Scientist: The binder covers a mostly helical face of a gammaproteobacterial diguanylate cyclase, plus a neighboring loop.

The target sequence is MIVVFFDFAINKQIINAKHYHQPLSIILIDIDYFKLFNDNLGHVKGDMCLKSVATTIQNSLLRSSDTVSRYGGEEFVVLLPNTDNQGARCVAHRIQQNVASLAITHPNSDISQTVTVSQGIATLKANQLPSQLIDVADSYLYKAKELGRNQYYGT

The starting 69-residue minibinder is DDDDEFAEYLKDLMKESVERIIKAYKEGKISEEEYREFMRLYADFYMEAFKKHGDPDFKEFMIEFFKKQ

Modelled complex:
Amino acid sequence: MIVVFFDFAINKQIINAKHYHQPLSIILIDIDYFKLFNDNLGHVKGDMCLKSVATTIQNSLLRSSDTVSRYGGEEFVVLLPNTDNQGARCVAHRIQQNVASLAITHPNSDISQTVTVSQGIATLKANQLPSQLIDVADSYLYKAKELGRNQYYGT
Amino acid sequence: DDDDEFAEYLKDLMKESVERIIKAYKEGKISEEEYREFMRLYADFYMEAFKKHGDPDFKEFMIEFFKKQ
């Protein structure tokens, strides 16, 4: 359901962006060391963590046109219509700060005393298909993790 | 011609969208009822998009494409 729902939404926004010559961005978000969180604290607390992070991401989106969806087990995708790379970085920064403010204890994280996220930002380029845009965001998410996690990356 | 380029982009976008729904159904991530509903929604969505932005003769292509799915 969630993955197919996002596919419908991204197709709608790509067509609108192309038609109106407007920018479009997405952000892929992954909870750092979430498997270790579950292994140490259990799946009940893991599910509570996922809900808290999801709500926080949603509350970080200031426009009614911006959406967040679950993209996988511990991944989220944010869809930002009419938003260029600079605007998407502002949203990613706000998400980073708001997740940090949750201060959810993560005793097994190698990088923080609390739960953090890594984020990959991609901004639509001419003639890209949804899969290509998502792949770029995924590559940048990987880069954010490679650079030390708890950060966003993307140009 | 820019209009021809946009129409071809819409066809590529539609094919990719349908391929993703088919994959999700084959992987068991959506039910048969959800599959039928999403296919209907996408058919309506792309029919409207082609009316506004694409080749006016594209309606028959759309109908045949979605019948095969």

Colleague: All structures and outcomes here are computational estimates, and none has been measured. Each mutant carries swaps in the binder and is compared with the incumbent, the best design so far.

Scientist: Take Y9->F, E16->Q, E34->D and L41->Y. In helix 1, Y9 lies against target I14, K18 and loop N127 to L129, hydrogen-bonding to Q128's backbone, while E16 hydrogen-bonds to target S131. In helix 2, E34 touches target M1 and L41 grazes F8. Stronger or weaker?

Colleague: Predicted weaker, with no reliable pose. Disturbed hydrogen bonds could contribute, but no swap can be singled out.

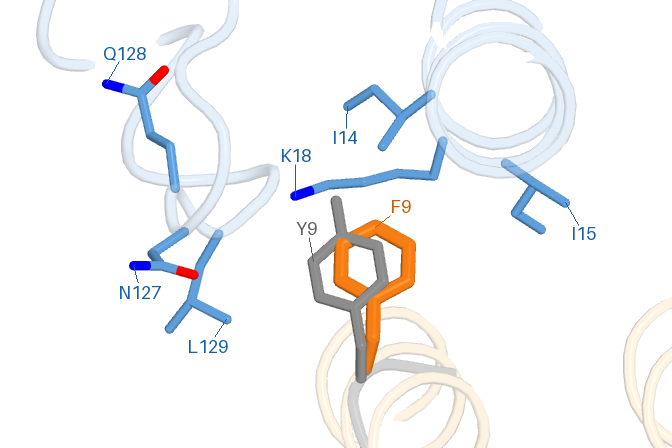
Y9->F near target I14, K18 and N127 to L129, with the old side chain gray, the new orange and target residues blue. Dashes in these pictures mark polar contacts in a single prediction; the text counts only contacts that most of the models share.

Scientist: Good or bad for binding: L13->Y and E16->Y? L13 sits against target I14, I15 and P130, and E16 against L129 to S131.

Colleague: Bad, as modelled, and the placement is uncertain. Tyrosines may be too bulky here.

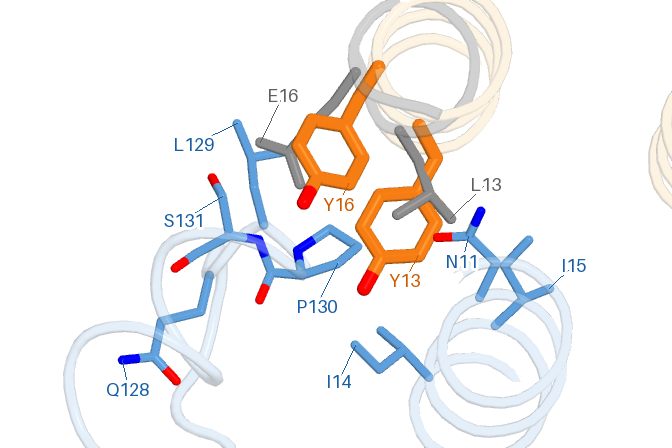
L13->Y and E16->Y near target I14, I15 and L129 to S131.

Scientist: In helix 2, H53 touches and hydrogen-bonds to target H19. Does H53->Y disrupt association?

Colleague: No, it is predicted to promote it, and this becomes the incumbent. Y53 contacts target I15 and H19 and hydrogen-bonds to N16, while binder F6 gains H19. The larger ring probably covers more surface.

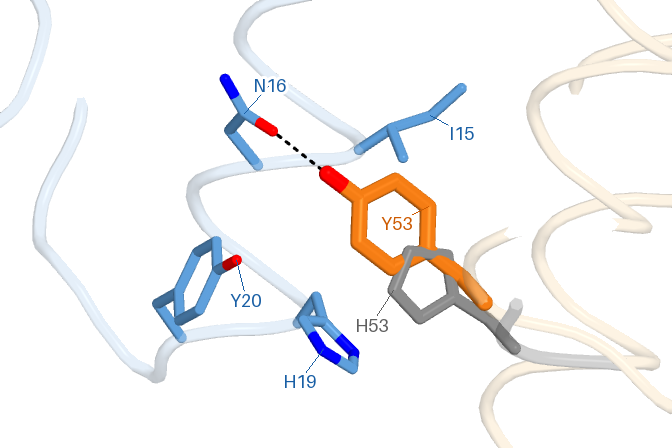
H53->Y near target I15, N16 and H19.

Scientist: What about Y9->R, R20->F, F38->H and Y42->W? Y9 meets the target loop, R20 salt-bridges target D7, F38 covers M1 and V4, and Y42 rests on F8, hydrogen-bonding to its backbone.

Colleague: Predicted much weaker, without a dependable pose. Phenylalanine cannot keep the salt bridge, and other swaps put polar groups on greasy surfaces; any could be responsible.

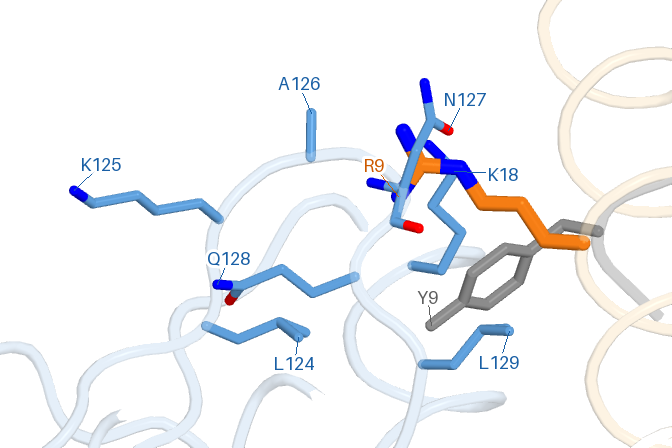
Y9->R, overlaid on the earlier pose, near target K18 and L124 to L129.

Scientist: L13 touches target I14, I15, L129 and P130; F45, in helix 2, touches F8, N11, K12 and I15. Are L13->F and F45->W good or bad?

Colleague: Very bad in the prediction, with no trustworthy pose. Both enlarge well-surrounded side chains, so crowding is plausible.

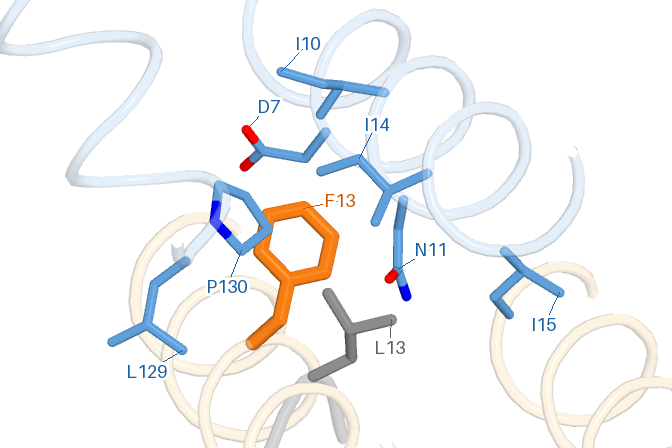
L13->F near target N11, I14, I15, L129 and P130.

Scientist: Do E34->V and F45->L disrupt association? E34 now lacks a steady partner, and F45 lies between target F8 and I15.

Colleague: No, predicted association improves greatly, and both carry forward. L45 keeps the same neighbors and V34 has none. Binder L13 gains target N11, and F38 gains F5 and F8, although F6 loses H19 and Y53 loses I15. Smaller leucine may let the helices settle closer, but its effect isn't isolated.

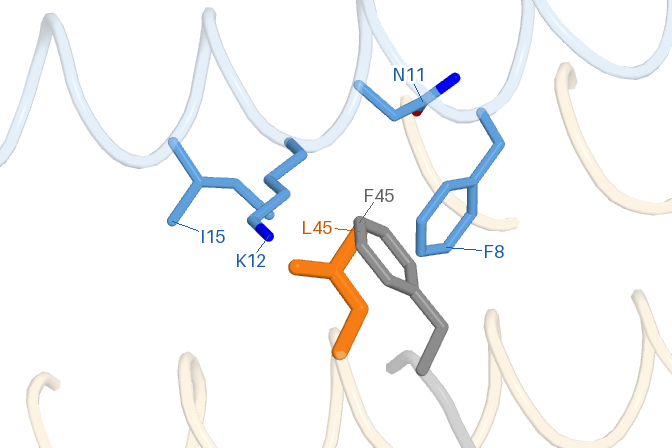
F45->L among target F8, N11, K12 and I15.

Scientist: Consider E16->V, Y42->N, L45->N and K52->N. E16 bonds to target S131, Y42 and L45 cover F8 and N11, and K52 brushes H19. Stronger or weaker?

Colleague: Far weaker by prediction, with no clear pose. Valine cannot make glutamate's hydrogen bonds, and asparagines probably cover the hydrophobic patch poorly.

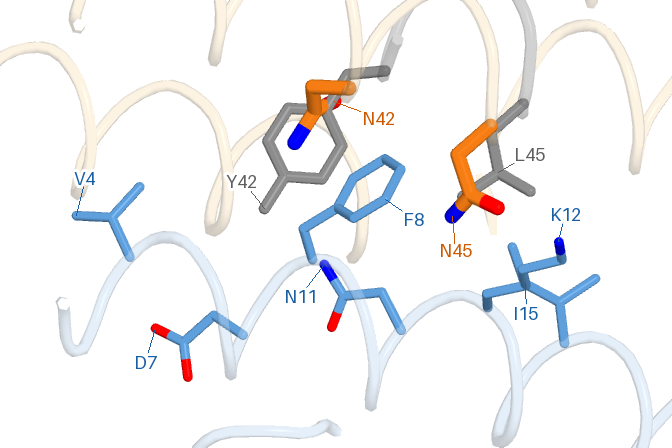
L45->N and Y42->N near target F8, N11, K12 and I15.

Scientist: Good or bad: Y9->F with E32->K? Y9's hydroxyl can bond to target Q128's backbone; E32, in helix 2, has no steady contact.

Colleague: Bad, as computed. F9 keeps the packing without that bond, K32 stays clear, and binder L13 gains target L129. The missing bond might matter, but the contacts don't settle it.

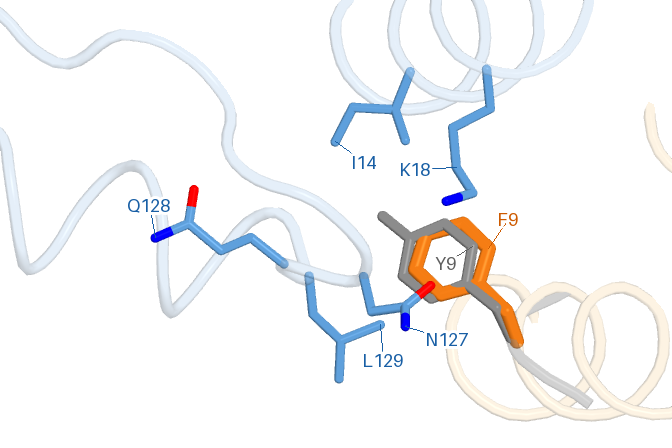
Y9->F near target I14, K18 and N127 to L129.

Scientist: Do Y9->F, M14->A, S17->A and L41->M disrupt association? Y9 still meets the loop. Along helix 1, M14 has no steady partner and S17 grazes target N11; L41 touches target F8.

Colleague: No, predicted association improves, giving a new incumbent. Contacts change little: F9 loses the hydrogen bond, M41 keeps target F8, and L13 gains L129. That bond is evidently dispensable here. Alanines may stabilize helix 1, though no swap earns individual credit.

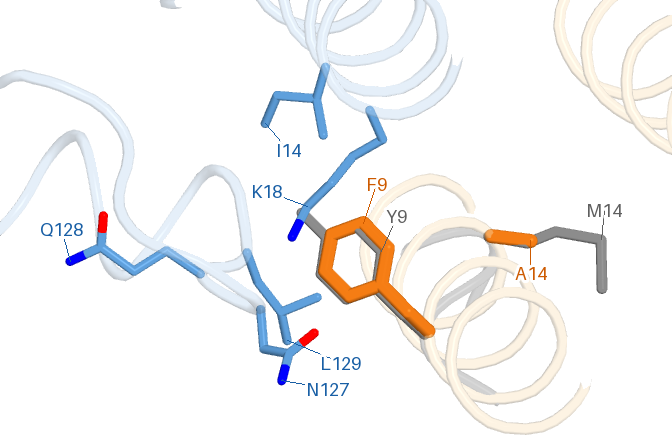
Y9->F and M14->A, with target I14, K18 and N127 to L129.

Scientist: D12, in helix 1, skims target L129. Is D12->E stronger or weaker?

Colleague: Neither; predicted binding is comparable, so the incumbent stays. E12 also just skims L129, so the extra length seemingly adds nothing.

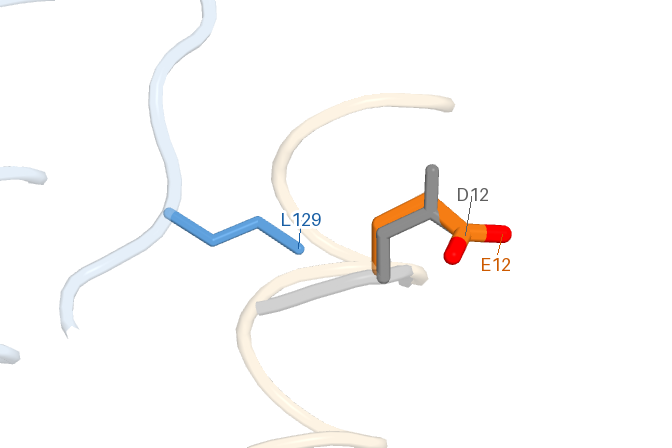
D12->E beside target L129.

Scientist: Y53 now hydrogen-bonds to target H19. Good or bad: Y53->F?

Colleague: Neither, in the model, and Y53 stays. F53 has no steady contact, suggesting that this hydrogen bond contributes little.

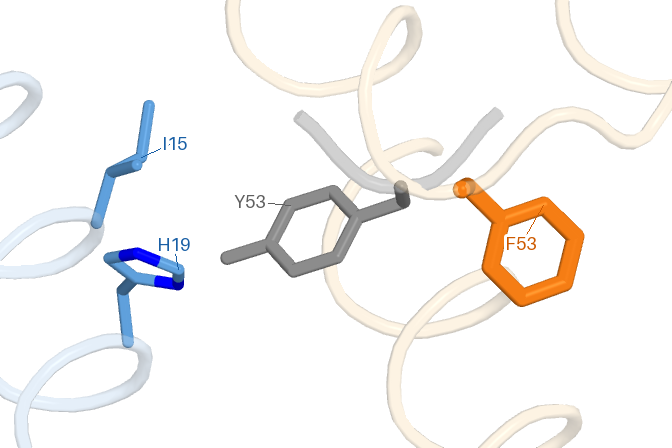
Y53->F near target I15 and H19.

Scientist: L13 touches target N11, I15, L129 and P130, while Y42 covers F8 and N11 and bonds to F8's backbone. Do L13->S and Y42->M disrupt association?

Colleague: Yes, severely, the prediction says. S13 hydrogen-bonds to target N11 but abandons the packing; M42 keeps its neighbors without the bond. Binder F9 loses target N127 and Q128, and F38 trades F5 for D7. Serine probably leaves a hollow, though either swap could hurt.

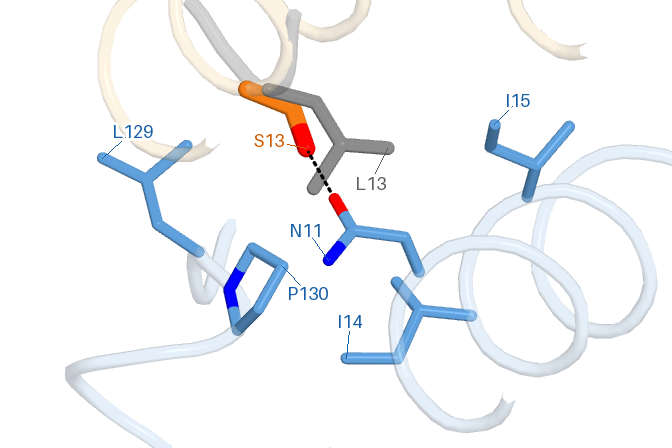
L13->S near target N11, I14, I15, L129 and P130.

Scientist: With E16->N and M41->Y, stronger or weaker? E16 bonds to target S131's backbone and side chain, and M41 rests on F8.

Colleague: Predicted far weaker, with no settled pose. Asparagine may fall short of S131, or tyrosine may crowd F8.

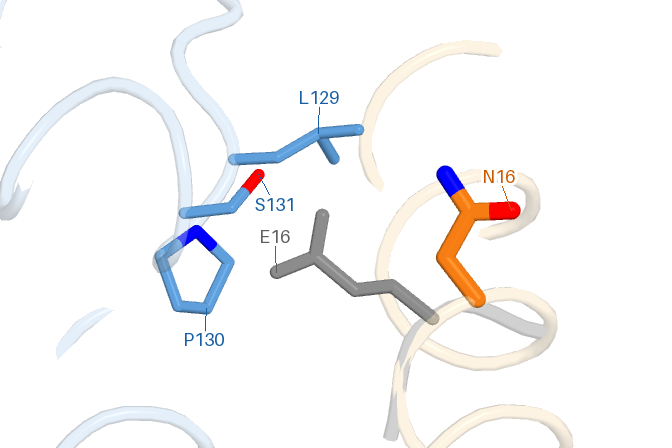
E16->N, overlaid on the earlier pose, near target L129, P130 and S131.

Scientist: Y46, in helix 2, hydrogen-bonds to target N11 and touches I15. Good or bad: Y46->H?

Colleague: Bad for predicted binding. H46 keeps the bond but loses I15, which suggests the hydrophobic contact matters more.

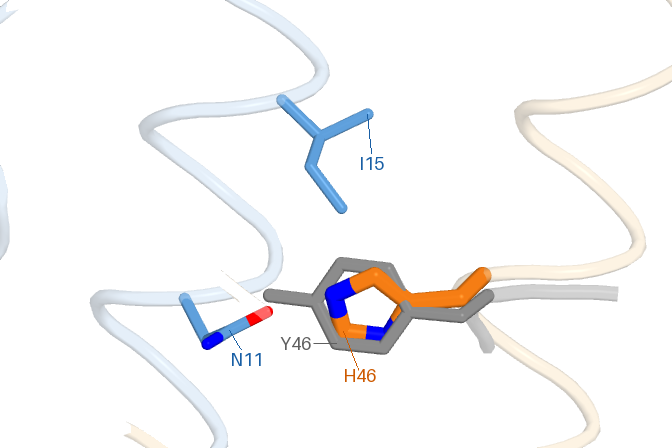
Y46->H near target N11 and I15.

Scientist: Do F6->M and Y46->F disrupt association? F6, in helix 1, leans on target K18, and Y46 spans N11 and I15.

Colleague: No, modelled association improves, and this becomes the incumbent. M6 keeps K18, and F46 keeps I15 without bonding to N11. That fits the histidine result, although M6 could supply the gain.

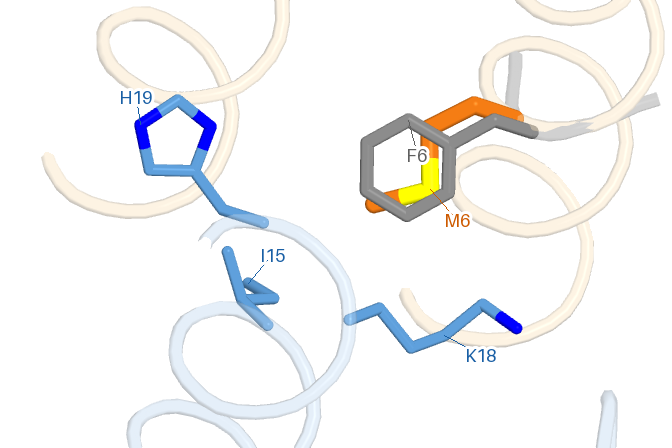
F6->M near target I15, K18 and H19.

Scientist: Neither D2 in helix 1 nor M47 in helix 2 steadily touches the target. With D2->E and M47->A, stronger or weaker?

Colleague: Predicted about equal, so neither is kept. E2 grazes target H21, A47 stays clear, and binder E16 loses L129. Both positions seem peripheral.

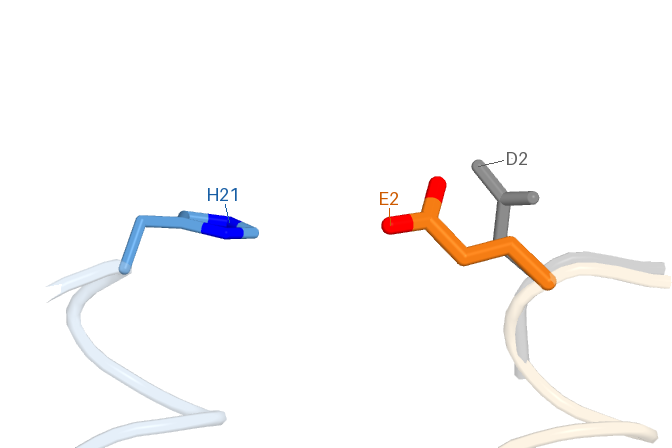
D2->E near target H21.

Scientist: E32 still has no steady partner. Good or bad: E32->K alone?

Colleague: Neither, by prediction, and the incumbent stands. K32 makes no steady contact either. That hints that Y9->F caused the pair's earlier setback, although the background has changed.

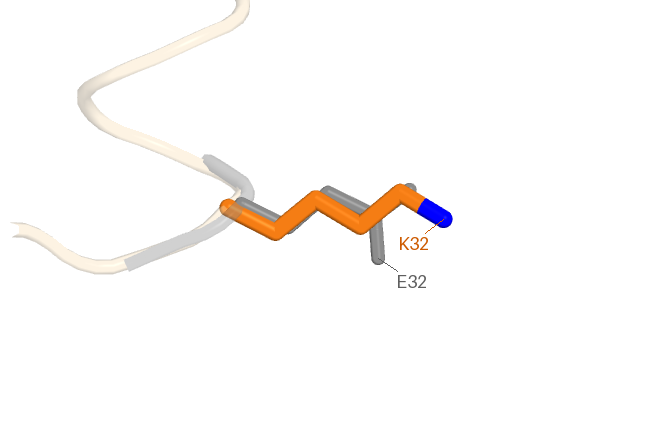
E32->K, with no target residue close enough to draw.

Scientist: Which design is best overall?

Colleague: It carries F6->M, Y9->F, M14->A, S17->A, E34->V, L41->M, F45->L, Y46->F and H53->Y. It is predicted to bind far better than the start, with a confidently modelled interface.

Its sequence is DDDDEMAEFLKDLAKEAVERIIKAYKEGKISEEVYREFMRMYADLFMEAFKKYGDPDFKEFMIEFFKKQ

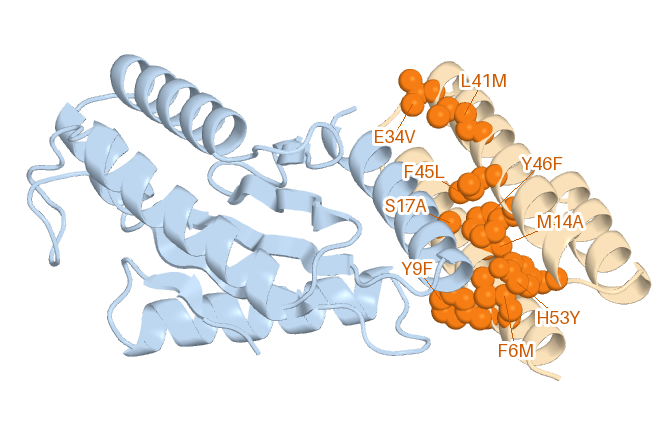
The final complex, with the target pale blue, the binder pale orange and changed side chains as orange spheres.

Scientist: What does this target want?

Colleague: The predictions favor hydrophobic coverage of target F8, I14 and I15: leucines at binder 13 and 45, aromatics at 9, 38, 42 and 46, and methionine at 41. At the edges, they favor methionine at 6 and tyrosine or phenylalanine at 53. The best design also retains E16's hydrogen bonds to target S131, R20's salt bridge to D7 and Y42's bond to F8's backbone, while doing without hydroxyls at 9 and 46.

They argue against histidine at 46 and, on evidence from combined swaps only, against replacing E16, putting bulkier rings at 13, 41 or 45, or placing small polar residues at 13, 42 or 45.